# Reading a Nanobody Interface on an Acyl Carrier Protein, One Mutant at a Time

The surface at stake was a small, mostly greasy patch where helix meets loop, with charged residues around its rim. It belongs to an acyl carrier protein from Cystobacterineae, a member of the family that carries growing acyl chains during fatty acid synthesis. The binder covering it was a nanobody. No lab measurement was made: the structures were computed, and each effect was called from a structure prediction model's own scoring of the interface.

Target: MTDGFFSGIARKLGFASEEKPHIIPDEAGLRAWLVQWLAKQIKVEPSQIDTAKRFDEYGLDSRVAVQVSGELEKIIERRLSPALLFEYPTIDELAKALAKDTAEQSDAVEA

Starting binder: EVQLVESGGGLVQAGGSLRLSCVASGITVEDSIMAWYRQPPGNERDWVATIIDDQTFYADSVKGRFTVSRDNAKNTLYLQMNSLEPEDTATYYCWDALNRIWGQGTLVTVSS

Modelled complex:
């Protein structure tokens, strides 16, 4: 447990935790997962990820947007727009939006 | 400037069909990531459908009934809505994800 003392499951390592219990990560857990995911996509160390930087500034394309939305659906167990990375274009914004699991902010897209 | 103008909304009987159009100017719809959202009366705006690189994606509530498409010659995004139900009543919005631009919306009312 990144934070727990009883179960100690390290979901932030980016595997096994997604396939085991029905535990939906909090905002910090989602942020950590997204940092690991982005670091893997652009082949850098997680410490080099700026969670306030826009995904399009990292040069990510539409195929990656579809891929990550699919992975996130498995984690939070609900359908998500593949355009989610554009609706919430930074790791910080996306993690916050996903953590609002029952009170979603579908109209939080900026004009 | 970039503008999205929706049209095609109106009153339709349950079980009926409508096609919504979103005419774009200032962008090329083929080169962008386009989506449809809807806002039911008194509710939050909900995702409906997205088209990315000719792949289409749908919310569960509309899958199998709605189809998003593009007409590149007319620079227009479409939403074909079939088997409409009263729960589909909403203002429908076109959205350009890359430029973060919304249309003004078009009202669809489905009567029982």
């Amino acid at each position: 447990m990144t934070d727990g003392f009883f179960s100690g499951i390290a979901r932030k390592l980016g595997f096994a935790s997604e396939e085991k219990p029905h535990i939906i990560p909090d905002e910090a857990g989602l942020r950590a997962w997204l940092v690991q995911w982005l670091a893997k996509q652009i082949k850098v160390e997680p410490s080099q990820i700026d969670t306030a930087k826009r995904f399009d500034e990292y040069g990510l394309d539409s195929r990656v947007a579809v891929q990550v939305s699919g992975e996130l659906e498995k984690i939070i167990e609900r359908r998500l727009s593949p355009a989610l990375l554009f609706e919430y274009p930074t790791i910080d914004e996306l993690a916050k939006a996903l953590a609002k699991d029952t009170a979603e902010q579908s109209d939080a897209v900026e004009a | 400037e970039v503008q999205l103008v929706e049209s095609g909304g109106g009153l339709v009987q349950a079980g009926g069909s409508l096609r919504l159009s979103c005419v774009a100017s200032g962008i090329t719809v083929e080169d962008s990531i386009m989506a449809w959202y809807r806002q039911p009366p008194g509710n939050e705006r909900d995702w409906v459908a997205t088209i990315i690189d000719d792949q289409t994606f749908y919310a569960d509530s509309v899958k199998g009934r709605f189809t998003v498409s593009r007409d590149n010659a007319k620079n227009t995004l479409y939403l074909q809505m079939n088997s409409l139900e009263p729960e589909d009543t909403a203002t429908y919005y076109c959205w350009d994800a890359l430029n973060r631009i919304w249309g003004q919306g078009t009202l669809v009312t489905v009567s029982s």

Numbers run sequentially along each chain, not by an antibody scheme. On the target, Phe86 and Pro82 formed the nonpolar center, with Val66 and Leu80 nearby and Arg79 and Glu87 adding charge. On the binder, Ile33 (CDR1) and Trp95, Ala97 and Leu98 (CDR3) lay against Phe86, while Thr50, Ile52 and Phe57 (CDR2) met Pro82. Each mutant below was compared with the reference, meaning the best design so far.

## 1. F57V

Phe57, in CDR2, rested on the target's Val66 and Pro82. The replacement was the smaller, still nonpolar valine. F57V was predicted to make binding weaker, so the reference stayed as it was. The model gave no trustworthy placement for the mutant, so its contacts can't explain the result.

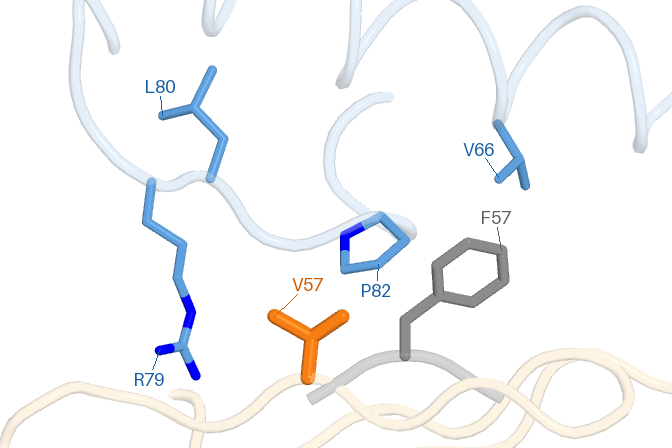
Close-up of F57V, with the old side chain gray, the new one orange, and target residues Val66, Arg79, Leu80 and Pro82 blue. Each close-up shows one of several predicted models, with close polar atoms joined by dashes; some don't hold up in repeat predictions, and the text doesn't count them.

## 2. T50W, D53Y and R100D

Three replacements came together. Thr50 touched Pro82, Asp53 just grazed Ser62, and Arg100, in CDR3, lay against Pro89 with the like-charged Arg54 close by. The T50W, D53Y and R100D substitution was predicted to reduce affinity for the target by a large margin, and the reference was kept. No reliable pose emerged. Tryptophan's bulk at 50 may have been hard to fit, but the trio can't be separated.

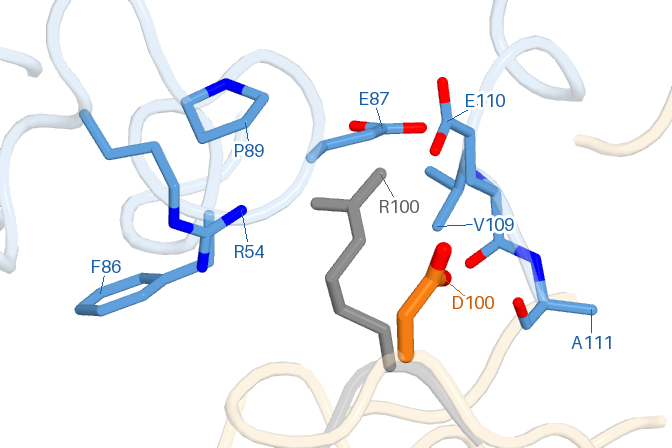
Close-up of R100D, laid onto the earlier design's pose, near target residues Arg54, Phe86, Glu87, Pro89, Val109, Glu110 and Ala111.

## 3. Q55I and F57V

F57V returned, now beside Q55I. Gln55 had no lasting contact with the target; Phe57 still covered Val66 and Pro82. I'd call the pair a predicted loser for binding the target, and neither replacement was kept. Again the model could not settle on a pose, so there were no new contacts from which to draw a reason.

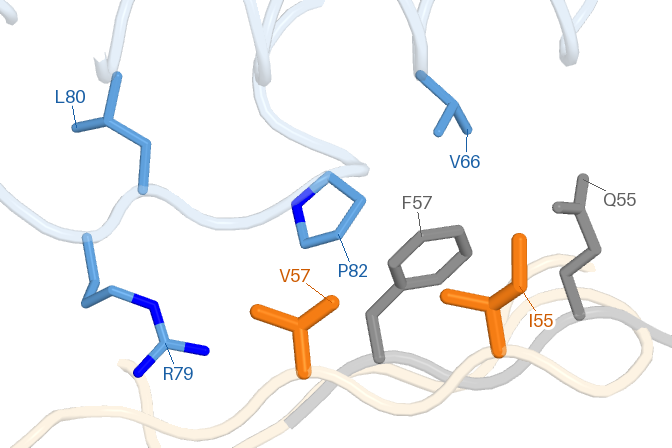
Close-up of F57V and Q55I near target residues Val66, Arg79, Leu80 and Pro82.

## 4. Y58Q and R100Y

Tyr58, at the end of CDR2, made only slight contact with Arg79, and Arg100 leaned on Pro89. Swapping in Y58Q and R100Y was predicted to leave the nanobody a weaker binder of the target, so the reference held. The mutant's placement was too uncertain to interpret, and the result stays unexplained.

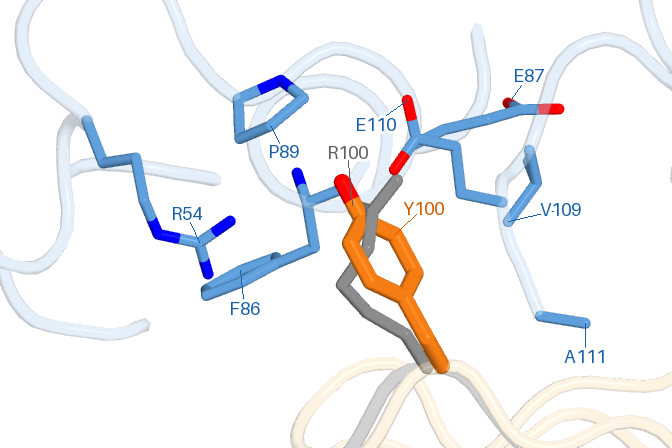
Close-up of R100Y, laid onto the earlier design's pose, near target residues Arg54, Phe86, Glu87, Pro89, Val109, Glu110 and Ala111.

## 5. V29I, I33V and T50V

Val29, in CDR1, had no steady contact with the target. Ile33 sat against Phe86, and Thr50 against Pro82. Together, V29I, I33V and T50V were predicted to make binding stronger, and all three were carried into a new reference. Val33 kept Phe86, while Val50 held Pro82 and added Ala83. A nonpolar side chain probably suits that spot better than threonine, though the credit belongs to the set.

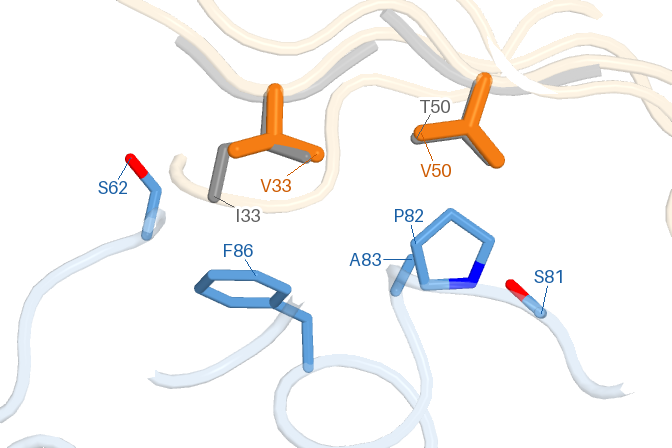
Close-up of T50V and I33V near target residues Ser62, Ser81, Pro82, Ala83 and Phe86.

## 6. D53P and R100L

Asp53 still only brushed Ser62. In the new reference, Arg100 formed a salt bridge with the target's Asp56, despite Arg54 nearby. The D53P and R100L substitution was predicted to reduce affinity for the target greatly, and the reference was unchanged. No dependable pose was found. Proline stiffens the backbone and may have disturbed CDR2, but the two effects were not separated.

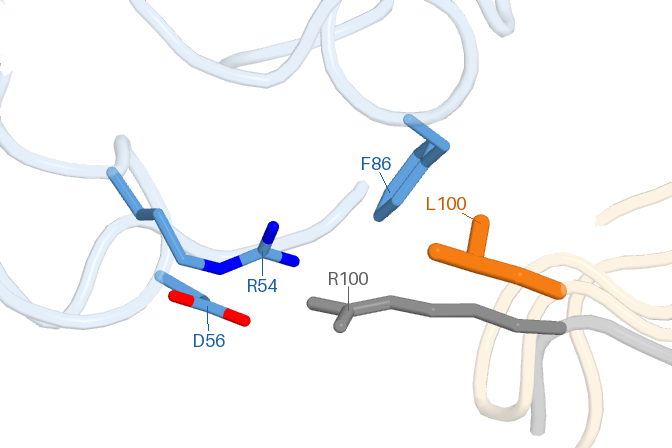
Close-up of R100L, laid onto the earlier design's pose, near target residues Arg54, Asp56 and Phe86.

## 7. R100W

Here Arg100, with its salt bridge to Asp56, was replaced alone. I'd call R100W a clear predicted loser for binding the target, far behind the reference, which stood. The model had no confidence in where the mutant sat. Tryptophan's bulky ring may simply have been hard to accommodate at this position.

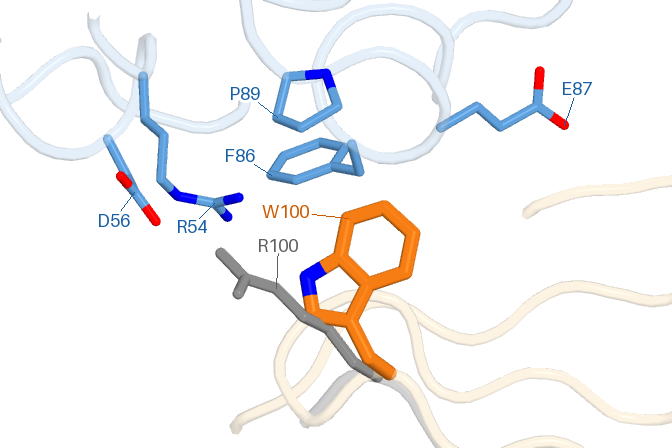
Close-up of R100W, laid onto the earlier design's pose, near target residues Arg54, Asp56, Phe86, Glu87 and Pro89.

## 8. V33L, Y58P and W95D

Val33 touched Phe86, Tyr58 made a hydrogen bond to Arg79 through its own backbone, and Trp95 covered Phe86 and Glu87. Swapping in V33L, Y58P and W95D was predicted to leave a far weaker binder of the target, so none was kept. The pose was unreliable. Aspartate would have put a negative charge near the target's Glu87, a likely cost, though not necessarily the only one.

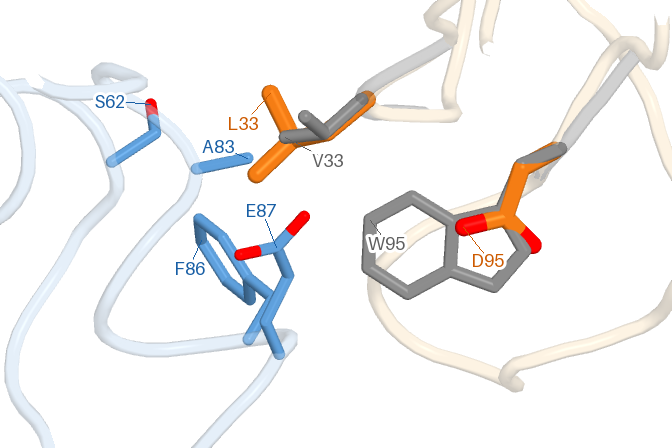
Close-up of V33L and W95D, laid onto the earlier design's pose, near target residues Ser62, Ala83, Phe86 and Glu87.

## 9. V33I and F57T

Val33 lay on Phe86, and Phe57 on Val66 and Pro82. V33I and F57T together were predicted to make binding weaker, and the reference remained. Ile33 kept Phe86. Thr57 kept Pro82 but lost Val66, which Ile52 now touched instead. Threonine's polar hydroxyl was probably a poor match for this nonpolar area, although V33I may have contributed.

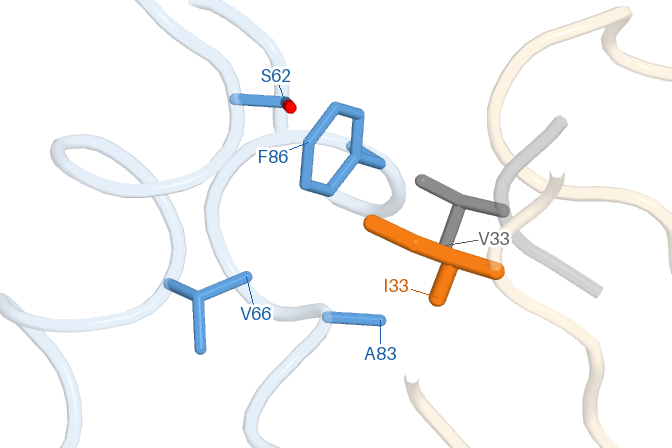
Close-up of V33I near target residues Ser62, Val66, Ala83 and Phe86.

## 10. V33M, L98Q and R100Y

Val33 and Leu98 both touched Phe86, and Arg100 paired with Asp56. The V33M, L98Q and R100Y substitution was predicted to be roughly neutral with respect to affinity for the target, and the reference was retained. Met33 reached Pro82, Ala83 and Phe86, Tyr100 hydrogen-bonded to Arg54, and Tyr37 to Ser81. Against that, Gln98 lost its steady contact, Val50 lost Ala83, and Asp60 lost its salt bridge with Arg79. Gains and losses may have offset each other.

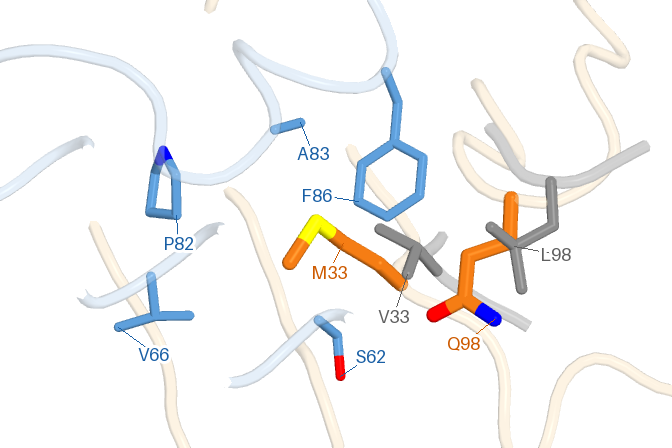
Close-up of V33M and L98Q near target residues Ser62, Val66, Pro82, Ala83 and Phe86.

## 11. D53A

Asp53 had just a marginal contact with Ser62. I'd call D53A a predicted loser for binding the target, so aspartate stayed. Ala53 made no lasting contact. Ile52 gained Val66, but Trp47 lost Leu80 and Val50 lost Ala83. Alanine's side chain cannot hydrogen-bond, which may matter beside a serine.

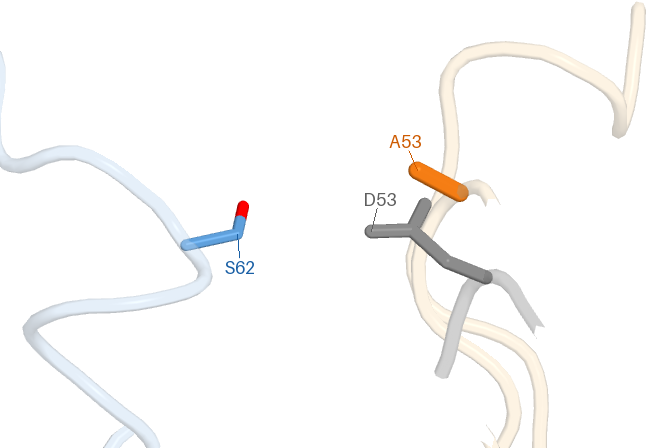
Close-up of D53A near target residue Ser62.

## 12. V50I, I52L and Y58I

Val50 covered Pro82 and Ala83, Ile52 lightly touched Ser62, Val66 and Pro82, and Tyr58 held Arg79 through its backbone. Swapping in V50I, I52L and Y58I was predicted to leave a weaker binder of the target, and the reference survived. Ile50 kept both contacts, and Leu52 settled on Ser62, Arg63 and Val66. However, position 58 lost its hydrogen bond and Trp47 lost Leu80. Those losses may have outweighed the gains.

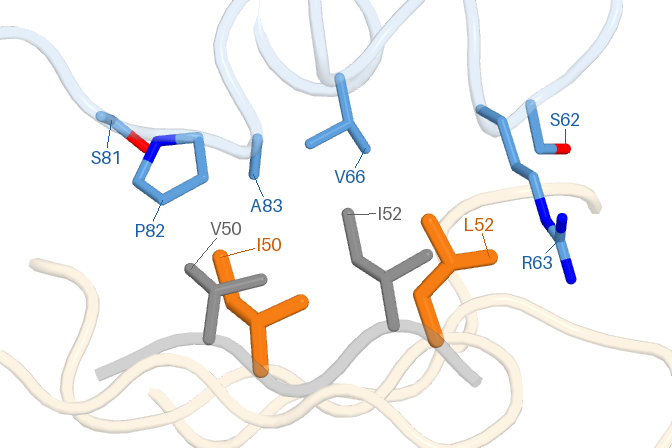
Close-up of V50I and I52L near target residues Ser62, Arg63, Val66, Ser81, Pro82 and Ala83.

## 13. Y58W

This mutant changed Tyr58 alone, exchanging one large aromatic for another. Y58W was predicted to make binding no different, and the reference was left in place. Trp58 kept the backbone hydrogen bond to Arg79. Arg100 traded its salt bridge with Asp56 for a hydrogen bond to the backbone of Phe86 and contact with Pro89. The preserved link to Arg79 fits an even result.

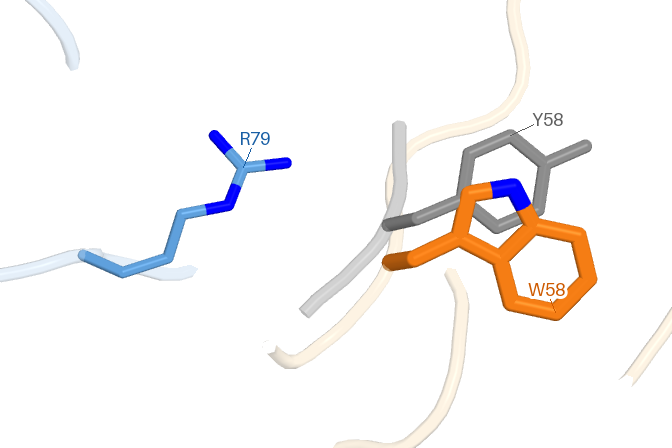
Close-up of Y58W near target residue Arg79.

## 14. V33I and V50T

Val33 sat on Phe86, and Val50 on Pro82 and Ala83. The V33I and V50T substitution was predicted to reduce affinity for the target, so both valines stayed. Ile33 added Ser62 to Phe86, while Thr50 kept Pro82 but lost Ala83. Threonine's polarity again looks unhelpful beside these nonpolar residues, though the pair was not split.

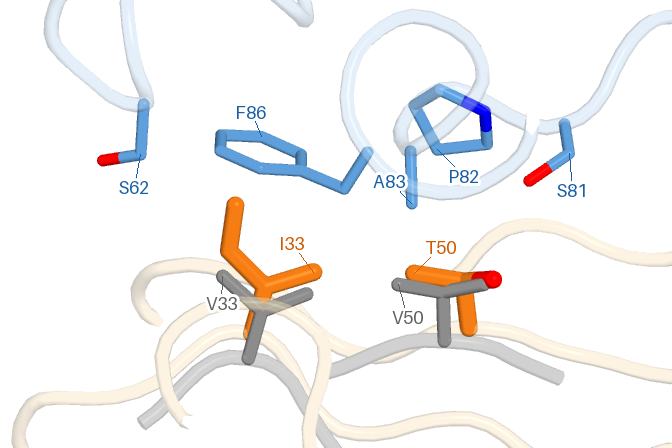
Close-up of V33I and V50T near target residues Ser62, Ser81, Pro82, Ala83 and Phe86.

## 15. D53E and A97T

Asp53 barely met Ser62, and Ala97, in CDR3, touched Phe86. I'd call D53E with A97T a predicted winner for binding the target, and both entered a new reference. Glu53 hydrogen-bonded to Ser62, and Thr97 touched Phe86 and Glu87. The whole pose shifted: Asp46 gained a salt bridge with Arg79 and Ile52 gained Phe86, while Tyr37 lost Glu87 and Val50 lost Ala83. Glutamate's extra length may have helped it reach Ser62, but credit is shared.

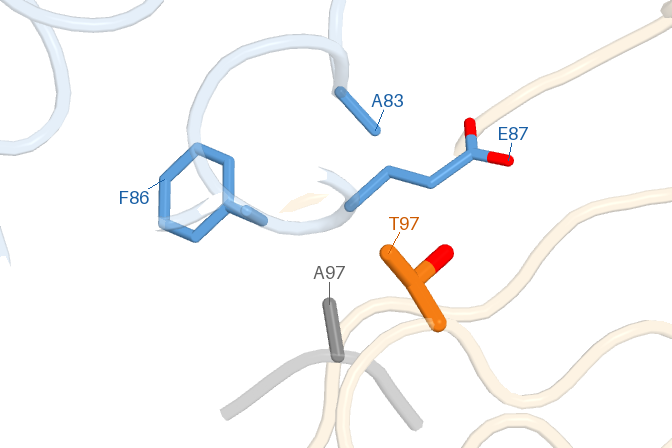
Close-up of A97T near target residues Ala83, Phe86 and Glu87.

## 16. F57T

Phe57 still covered Val66 and Pro82, and this time threonine replaced it alone. Swapping in F57T was predicted to leave a far weaker binder of the target, so phenylalanine stayed. Thr57 kept Pro82 and lost Val66. A polar hydroxyl beside proline is a plausible part of the cost.

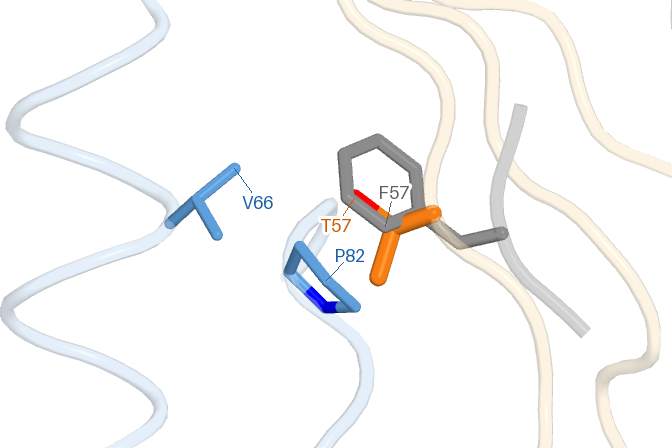
Close-up of F57T near target residues Val66 and Pro82.

## 17. V50T, E53D and T97A

These replacements restored three starting residues. Val50 touched Pro82, Glu53 hydrogen-bonded to Ser62, and Thr97 met Phe86 and Glu87. Together, V50T, E53D and T97A were predicted to make binding much weaker, and the reference kept its own residues. The pose was not trustworthy. Shorter aspartate may have reached Ser62 less well, but no single reversal can be blamed.

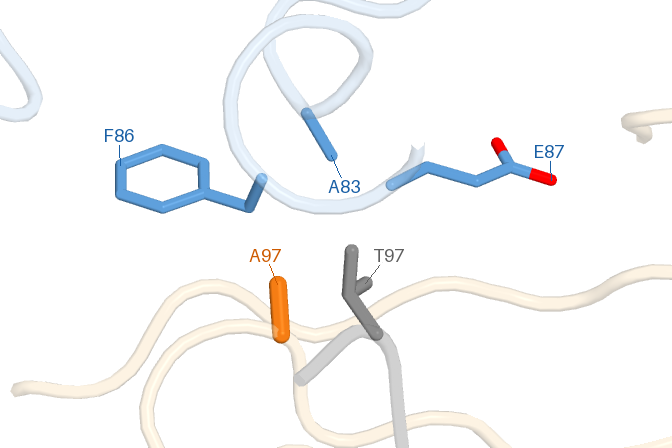
Close-up of T97A near target residues Ala83, Phe86 and Glu87.

## 18. F57V

Valine was tried again at 57, now in the updated reference, where Phe57 touched Val66 and Pro82. The F57V substitution was predicted to enhance affinity for the target, and it was carried forward. Val57 kept only Pro82, while the Trp47 side chain gained a hydrogen bond to the backbone of Leu80. Valine is close to threonine in size but nonpolar, which suits Pro82. The contacts don't show why the same replacement fared worse in the starting design.

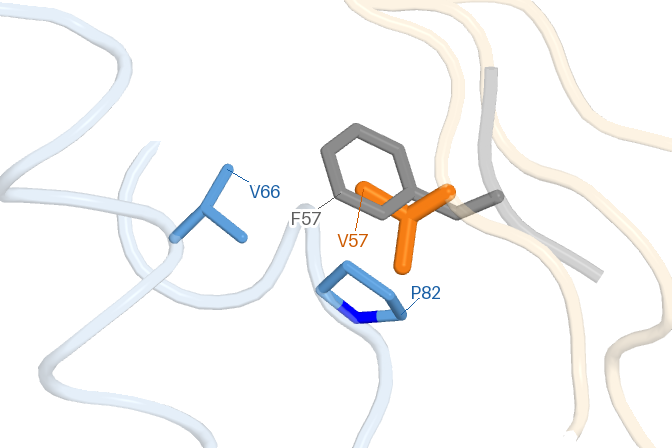
Close-up of F57V near target residues Val66 and Pro82.

## 19. I52K, Q55K and L98P

Ile52 covered Pro82, Ala83 and Phe86, Gln55 lay on Arg63, and Leu98 touched Phe86. I'd call this trio a heavy predicted loser for binding the target, and the reference stood. No credible pose resulted. Two added lysines, one replacing a residue in contact with Arg63, probably brought unwelcome positive charge, though L98P could also have done harm.

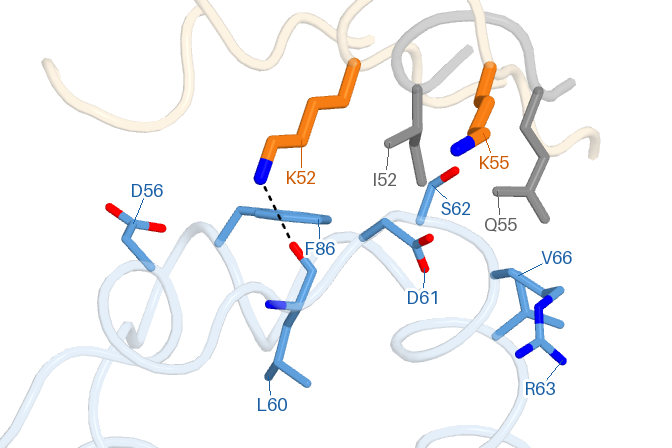
Close-up of I52K and Q55K near target residues Asp56, Leu60, Asp61, Ser62, Arg63, Val66 and Phe86.

## What this target wants from a binder

The best design carried V29I, I33V, T50V, D53E, F57V and A97T. It was predicted to bind far better than the start, with moderate confidence in its interface.

Final binder: EVQLVESGGGLVQAGGSLRLSCVASGITIEDSVMAWYRQPPGNERDWVAVIIEDQTVYADSVKGRFTVSRDNAKNTLYLQMNSLEPEDTATYYCWDTLNRIWGQGTLVTVSS

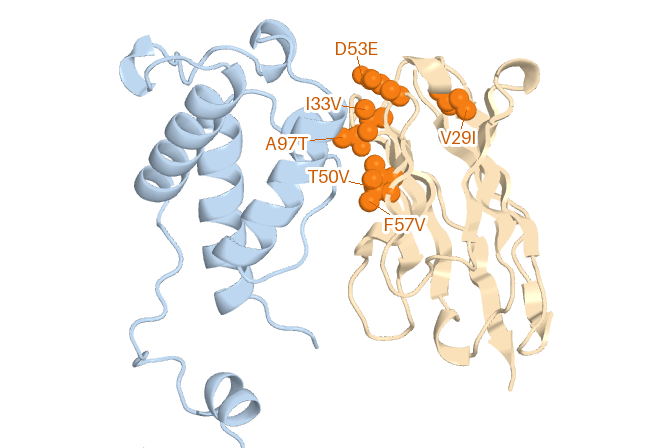
The whole final complex, with the target pale blue, the binder pale orange, and side chains that differ from the start as orange spheres.

The predictions favored a nonpolar core facing Pro82, Ala83 and Phe86. Positions 33, 50, 52 and 57 carried much of it, with valine at 33, 50 and 57 and isoleucine at 52. Threonine at 57 fared badly even alone; at 50 it lost only in company. Valine at 57 helped only after other changes, so context matters.

Around that core, polar groups paid off where they had partners. Position 53 favored an acidic side chain near Ser62: alanine alone was worse, and glutamate arrived with a gain shared with Thr97. Asp46 faced Arg79, and Trp47 covered the neighboring loop.

In CDR3, Thr97 and Leu98 met Phe86, although glutamine at 98 was tolerated in one combination. Arg100 did not strictly need its salt bridge, but tryptophan there was strongly disfavored. Position 58 accepted tryptophan as readily as tyrosine.

The predictions advise against polar side chains beside Pro82 and, more tentatively, added positive charge near Arg63, negative charge near Glu87, and proline in the binding loops. Those last three cautions come from combined mutants and deserve testing one replacement at a time.